Client: The target is a pentapeptide repeat-containing protein from Acaryochloris.

Target sequence: MVRALLRFGSGNFDLLEILRGGPDAWNQWREENPNQEINLSGADLSGANLHSADLHNAKLSSAKLNGADLRSADLSDAKLNDANLTRAKLSSAKLNNANLVGANLFGAHLFNTDFTNVNLRRAELFGAILFEETKIDPKWLPKPHPR

Starting nanobody: QVQLVESGGGLVQAGDSLRLSCAASGRTSSFSADGWFRQALGKEREFVAVIIRITDSTYYTDSVKGRFTISRDNAKNTVYLQMNSLKPEDTAVYYCARRNYLNFPTLFEPDGYDYWGQGTQVTVSS

This is the structural model for those sequences.
Amino acid sequence: MVRALLRFGSGNFDLLEILRGGPDAWNQWREENPNQEINLSGADLSGANLHSADLHNAKLSSAKLNGADLRSADLSDAKLNDANLTRAKLSSAKLNNANLVGANLFGAHLFNTDFTNVNLRRAELFGAILFEETKIDPKWLPKPHPR
Amino acid sequence: QVQLVESGGGLVQAGDSLRLSCAASGRTSSFSADGWFRQALGKEREFVAVIIRITDSTYYTDSVKGRFTISRDNAKNTVYLQMNSLKPEDTAVYYCARRNYLNFPTLFEPDGYDYWGQGTQVTVSS
Repeated sequence: MVRALLRFGSGNFDLLEILRGGPDAWNQWREENPNQEINLSGADLSGANLHSADLHNAKLSSAKLNGADLRSADLSDAKLNDANLTRAKLSSAKLNNANLVGANLFGAHLFNTDFTNVNLRRAELFGAILFEETKIDPKWLPKPHPR
Repeated sequence: QVQLVESGGGLVQAGDSLRLSCAASGRTSSFSADGWFRQALGKEREFVAVIIRITDSTYYTDSVKGRFTISRDNAKNTVYLQMNSLKPEDTAVYYCARRNYLNFPTLFEPDGYDYWGQGTQVTVSS
């Protein structure tokens, strides 16, 4: 699939171009456009600097976020189903009410990450790096068997 | 810098019970889990039990399931291993261990743990 044909965002905005300006520019744009739908589904955001980015309610289904810096980002109510979050830095990120069905969290750093009311069905958490400060319902934790 | 000190080991008869304690001191950082490992003479150190701080979930190696119970007293910063119905094959040096973060691939492996006690001998005679 040639991804150059995909359009991201709503209306007259190139959301990837705004994001490439950094999280401060993105957040300022979000304040100026509070009702704008954020559609980044399928976007290649691997390795992106999204530190403290306001991504609440964003559509990020199947997005490539592997290795992204999402520390302190607001991903509340986001749709992250089937997203690649491998090795993402998610310390202090807000993921409350997010859809993470099928998301890949292998190697993700989850210090103080807020998973309150998330859907993590089929998510890959086995290889994630969790801490006591990770806010997660125990029902989502892997249940491995010792030898 | 956490220091772990085990106590409660000894020589007992098959069928007896023992309770091991692991007192932690040097409370400078958070931690994700406390576990017990054991090493019998001539064998590698093996996983016995772990309790996860986030959820209080516990995991046990199959040979001790139903007989051993790991528990935690947060006020005393102490983890316990209650060992019931002891068998001669439970004879080993028992080590408590603590890890800073939780990563399930290494949850049952000694290499996943950051701090270790000195060990306490448990000997179960037939």

Consultant: Nothing here is measured; all structures and effects on binding are computed predictions.

Client: Numbering each chain sequentially, what does N103V+F108I do in the binder's CDR3? N103 hydrogen-bonds to the backbone of target G127 and A128, and F108 lies against target P144, H145 and P146.

Consultant: It comes out far behind the start in the prediction, with no reliable pose. Valine's side chain cannot hydrogen-bond and isoleucine lacks a flat ring, so either could be responsible.

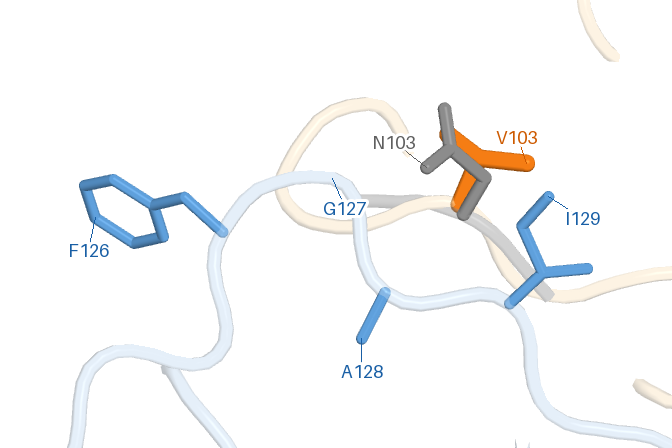
N103V beside target F126 to I129, with the old side chain gray, the new one orange and target residues blue. Each close-up shows one of several predicted models, with close polar atoms joined by dashes; the text follows the consensus of the predictions, so the two can differ.

Client: What about T55D in CDR2, where the threonine touches target P138 and L141?

Consultant: This comes out ahead in the prediction and becomes the working design. D55 keeps P138 but loses L141, so the contacts don't explain the gain.

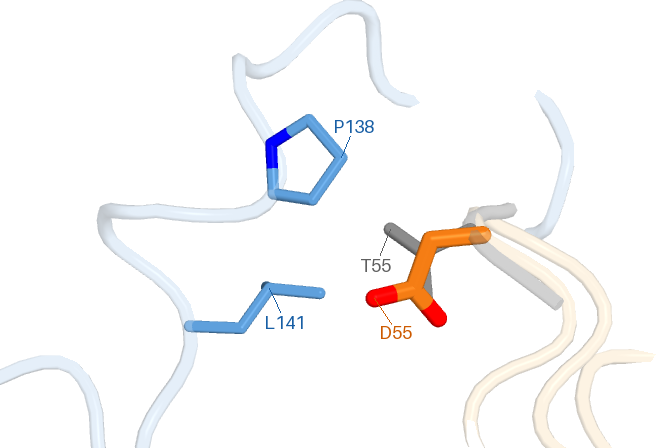
T55D with target P138 and L141.

Client: And R53L+L102I? R53 in CDR2 rests against target E132, while L102 touches target L130 and shares a backbone hydrogen bond with it.

Consultant: The prediction puts it far behind, without a dependable placement. Removing a positive charge beside a glutamate is a plausible cause, though this pair cannot establish that.

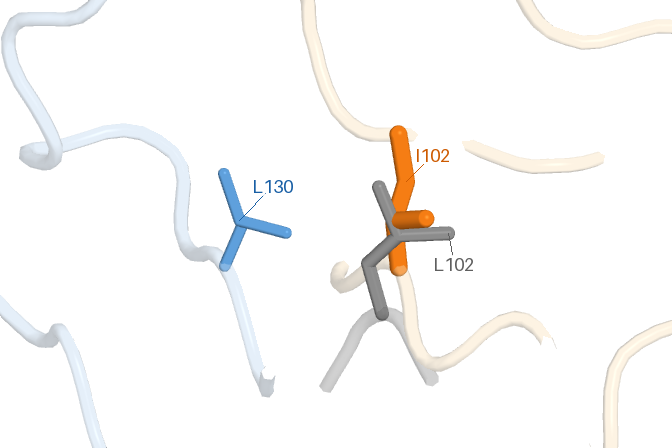
L102I with target L130.

Client: How does I54G+F108N fare? I54 meets target L130 and F131, and F108 covers target P144 to P146.

Consultant: It falls far behind in the prediction, and the pose is uncertain. Both changes strip away nonpolar surface that probably helps seat the binder.

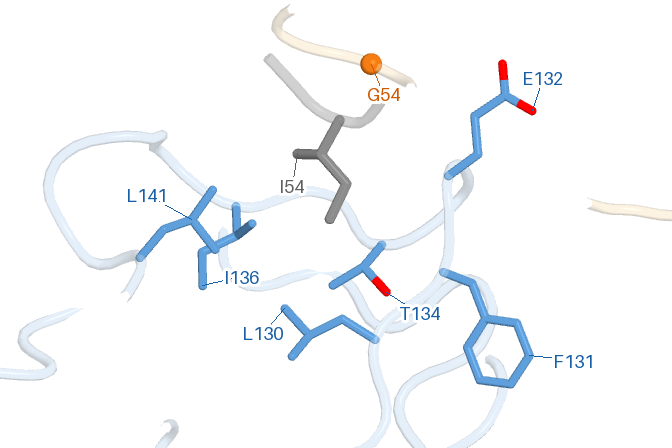
I54G overlaid on the earlier pose, with target L130, F131, E132 and L141.

Client: What of N100G+L102I in CDR3? N100 only grazes target F131, and L102 pairs with target L130.

Consultant: It comes out ahead in the prediction, and both changes enter the working design. G100 still grazes F131, and I102 keeps leucine's contacts. Binder S32 now meets target F131 and E132, hydrogen-bonding to the latter's backbone, although binder F104 loses a backbone bond to F126 and F108 leaves H145. The loops may settle better, but neither change can take sole credit.

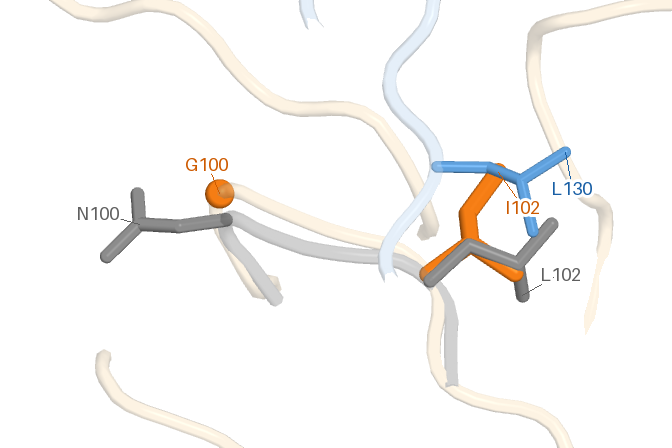
L102I and N100G with target L130.

Client: What does R53L do alone to the arginine's contact with target E132?

Consultant: The design lands far behind in the prediction, with no trustworthy pose. This change could thus account for the earlier R53L+L102I result. A long, positive side chain probably suits that acidic neighbor.

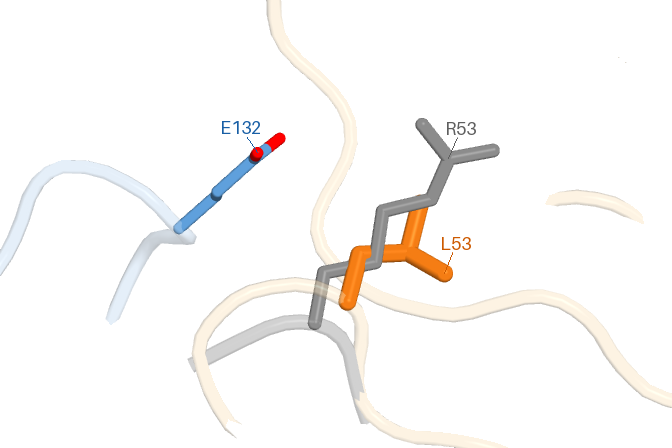
R53L overlaid on the earlier pose, with target E132.

Client: And S30N+F108R? S30 in CDR1 hydrogen-bonds to target E133, and F108 rests on target P144 and P146.

Consultant: Far behind is where the prediction leaves it, with its placement unresolved. Charged, flexible arginine may be a poor partner for prolines, though asparagine could contribute too.

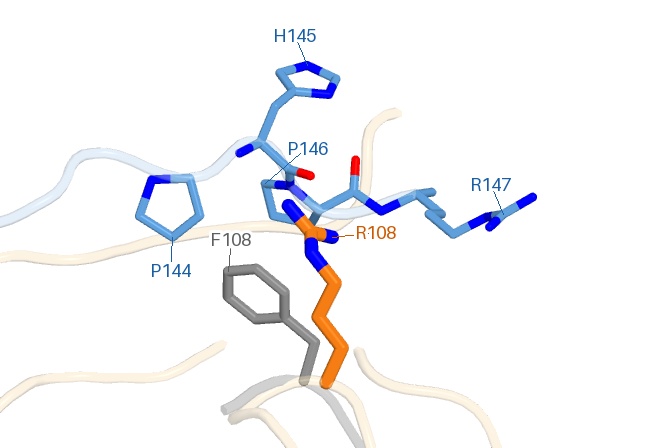
F108R overlaid on the earlier pose, with target P144 to R147.

Client: What happens with P105S+F108A? P105 in CDR3 touches target F126 and G127, and F108 spans target P144 and P146.

Consultant: It trails far behind in the prediction. S105 touches F126 and bonds to its backbone, but A108 makes no lasting contact. Binder F47 loses P146, F104 loses P144, and N103 loses its bond to A128. Despite a salt bridge from R53 to E132, the grip on the target's proline-rich tail seems to loosen.

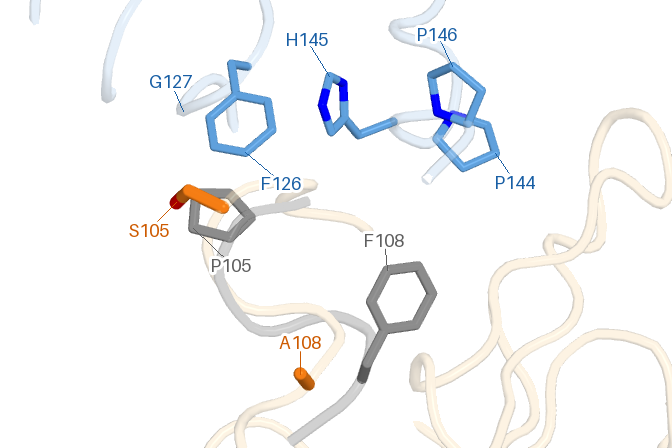
P105S and F108A with target F126, G127 and P144 to P146.

Client: How about G100D+P105E, with the glycine skimming target F131 and the proline against target F126 and G127?

Consultant: This pair comes out far behind in the prediction. E105 reaches target F106 and bonds to F126's backbone, while D100 has no stable partner. Binder F31 gains contacts, but S32 loses F131 and its bond to E132, and S30 loses its bond to E133. Added charges near aromatic rings may be costly.

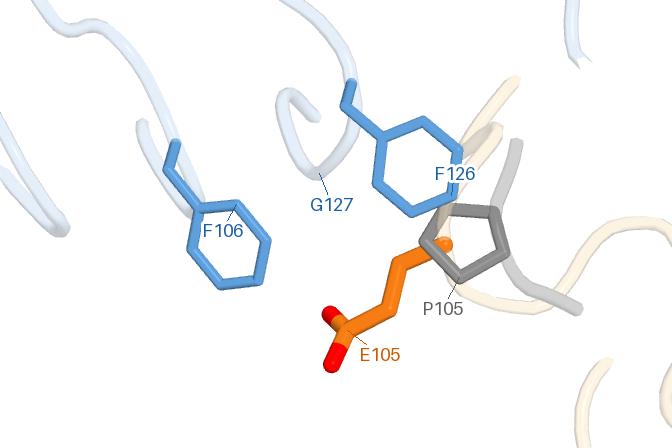
P105E with target F106, F126 and G127.

Client: What about R53K+F104G? R53 meets target E132, and F104 in CDR3 sits among target F126, L130, P142 and P144.

Consultant: In the prediction it drops far behind, lacking a credible pose. Lysine preserves the charge, but glycine probably leaves a nonpolar hollow empty. Their effects cannot be separated.

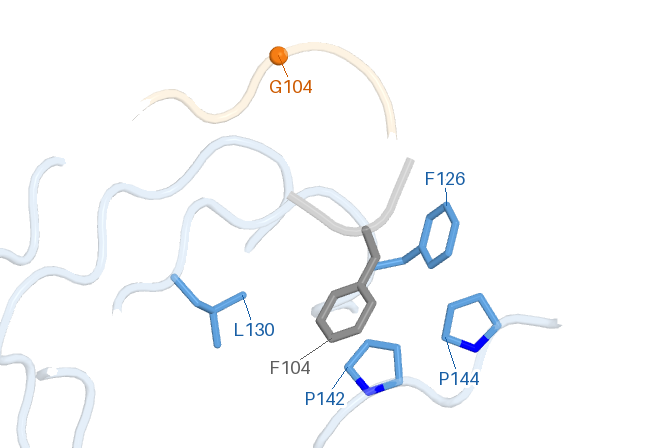
F104G overlaid on the earlier pose, with target F126, L130, P142 and P144.

Client: And I102Y+F108L, where the isoleucine pairs with target L130 and the phenylalanine with target P144 and P146?

Consultant: It ends up far behind in the prediction, with no clear binding position. Tyrosine may crowd the backbone pairing, or leucine may cover the prolines less well than a ring.

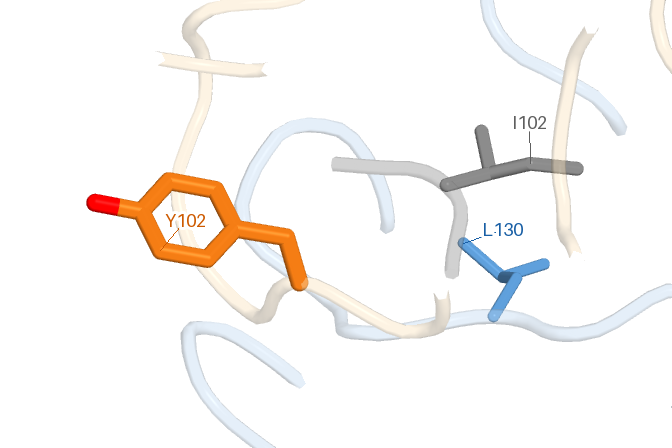
I102Y overlaid on the earlier pose, with target L130.

Client: What does S30D+F104L give? S30 bonds to target E133, and F104 contacts target F126, L130, P142 and P144.

Consultant: The prediction places it far behind and settles on no pose. Aspartate could repel E133, and leucine may underfill the ring's space.

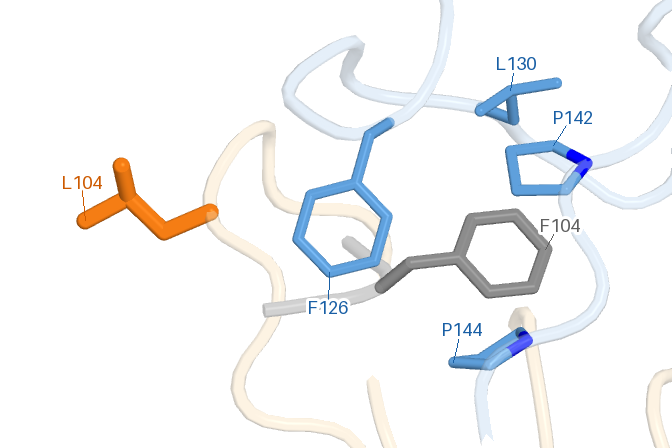
F104L overlaid on the earlier pose, with target F126, L130, P142 and P144.

Client: And R53F+F104M, changing the partner of target E132 and that same ring between target F126 and P144?

Consultant: It comes out far behind in the prediction, its pose doubtful. Phenylalanine offers E132 no charge, and flexible methionine may not reproduce the ring's shape.

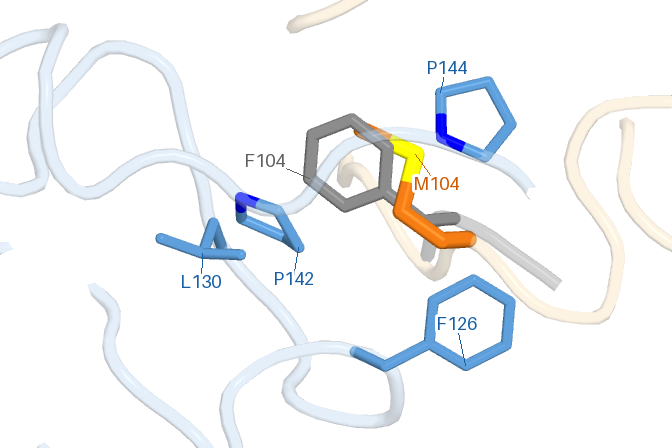
F104M with target F126, L130, P142 and P144.

Client: How does S32T+F108Y do? S32 in CDR1 touches target F131 and E132, bonding to the latter's backbone, and F108 meets target P144 and P146.

Consultant: The prediction has it far behind, without a convincing pose. The changes add only a methyl and a hydroxyl, so at least one site may be tightly constrained.

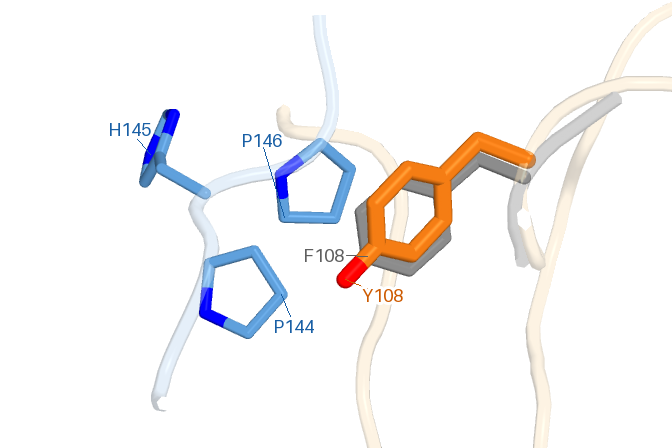
F108Y overlaid on the earlier pose, with target P144 to P146.

Client: What about I102V+P105L? I102 pairs with target L130, and P105 lies against target F126 and G127.

Consultant: This comes out ahead in the prediction and becomes the working design. V102 keeps the L130 contacts, while L105 retains proline's partners, adds target F106 and bonds to F126's backbone. Binder F104 regains its backbone bond to F126 and D55 reaches L141, though S30 releases E133. Serine and glutamate at 105 also made the backbone bond, so leucine's nonpolar bulk may matter, but valine's share is unknown.

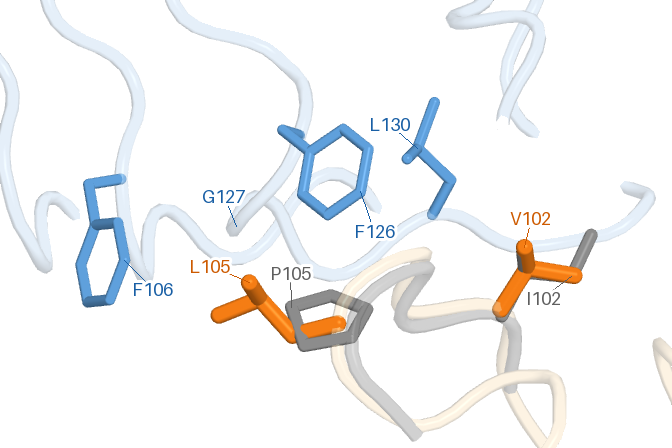
P105L and I102V with target F106, F126, G127 and L130.

Client: And S32H+Y59N? S32 holds target F131 and E132, and Y59 in CDR2 leans on target P144 and P146.

Consultant: It slips far behind in the prediction, with no secure placement. Histidine may be too large for serine's spot, and asparagine removes a ring from the prolines.

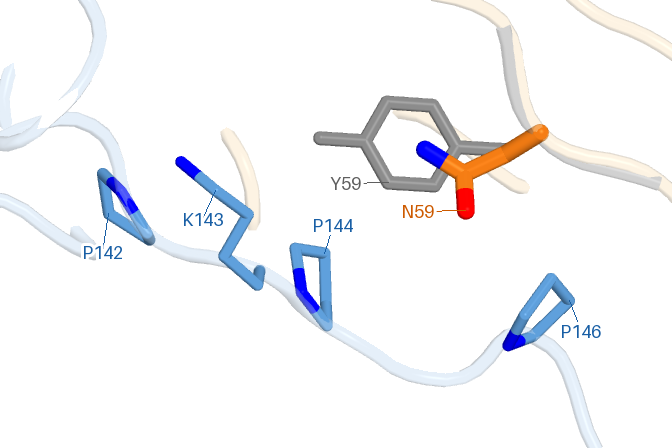
Y59N overlaid on the earlier pose, with target P142, K143, P144 and P146.

Client: What does D55W+V102W do? D55 touches target P138 and L141, and V102 pairs with target L130.

Consultant: It comes out far behind in the prediction, and no reliable pose emerges. Either tryptophan could crowd the interface.

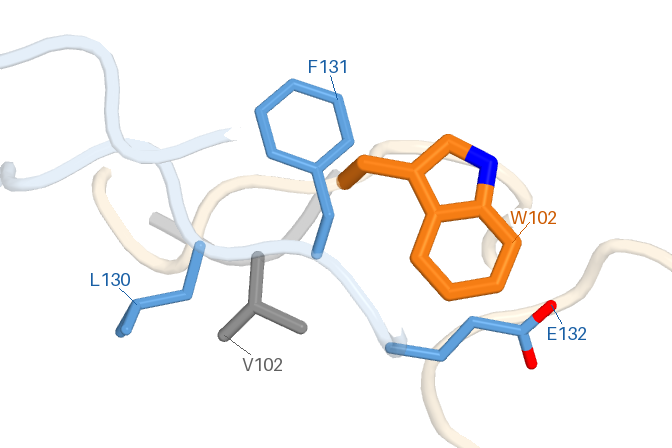
V102W with target L130, F131 and E132.

Client: Which design is best overall?

Consultant: The one carrying T55D+N100G+L102V+P105L relative to the start. It comes out far ahead of the start in the prediction, with a confidently modelled interface.

Final sequence: QVQLVESGGGLVQAGDSLRLSCAASGRTSSFSADGWFRQALGKEREFVAVIIRIDDSTYYTDSVKGRFTISRDNAKNTVYLQMNSLKPEDTAVYYCARRGYVNFLTLFEPDGYDYWGQGTQVTVSS

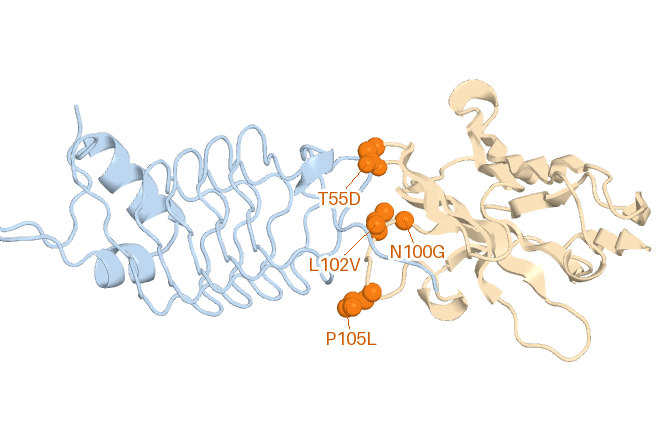
The final complex, with the target pale blue, the binder pale orange and side chains differing from the start as orange spheres.

Client: What does this target want from a binder?

Consultant: The predictions favor nonpolar cover and backbone hydrogen bonds along its C-terminal loops. Binder F104 sits centrally among target F126, L130, L141, P142 and P144, while the rings of F47, Y59 and F108 cover the tail's prolines. I54 and Y101 add nonpolar contact around target F131, and L105 reaches F106.

Position 102 suits an aliphatic residue, whose backbone pairs with target L130, and N103 bonds to the backbone of G127 and A128. Small S32 and positive R53 attend target E132. The favored designs also carry D55 and G100, for less evident reasons.

The predictions argue against replacing F104 or F108, enlarging 32, putting bulky rings at 102, or adding acids at 30, 100 or 105. Those warnings all come from paired changes; only the penalty for swapping R53 to leucine is seen in isolation.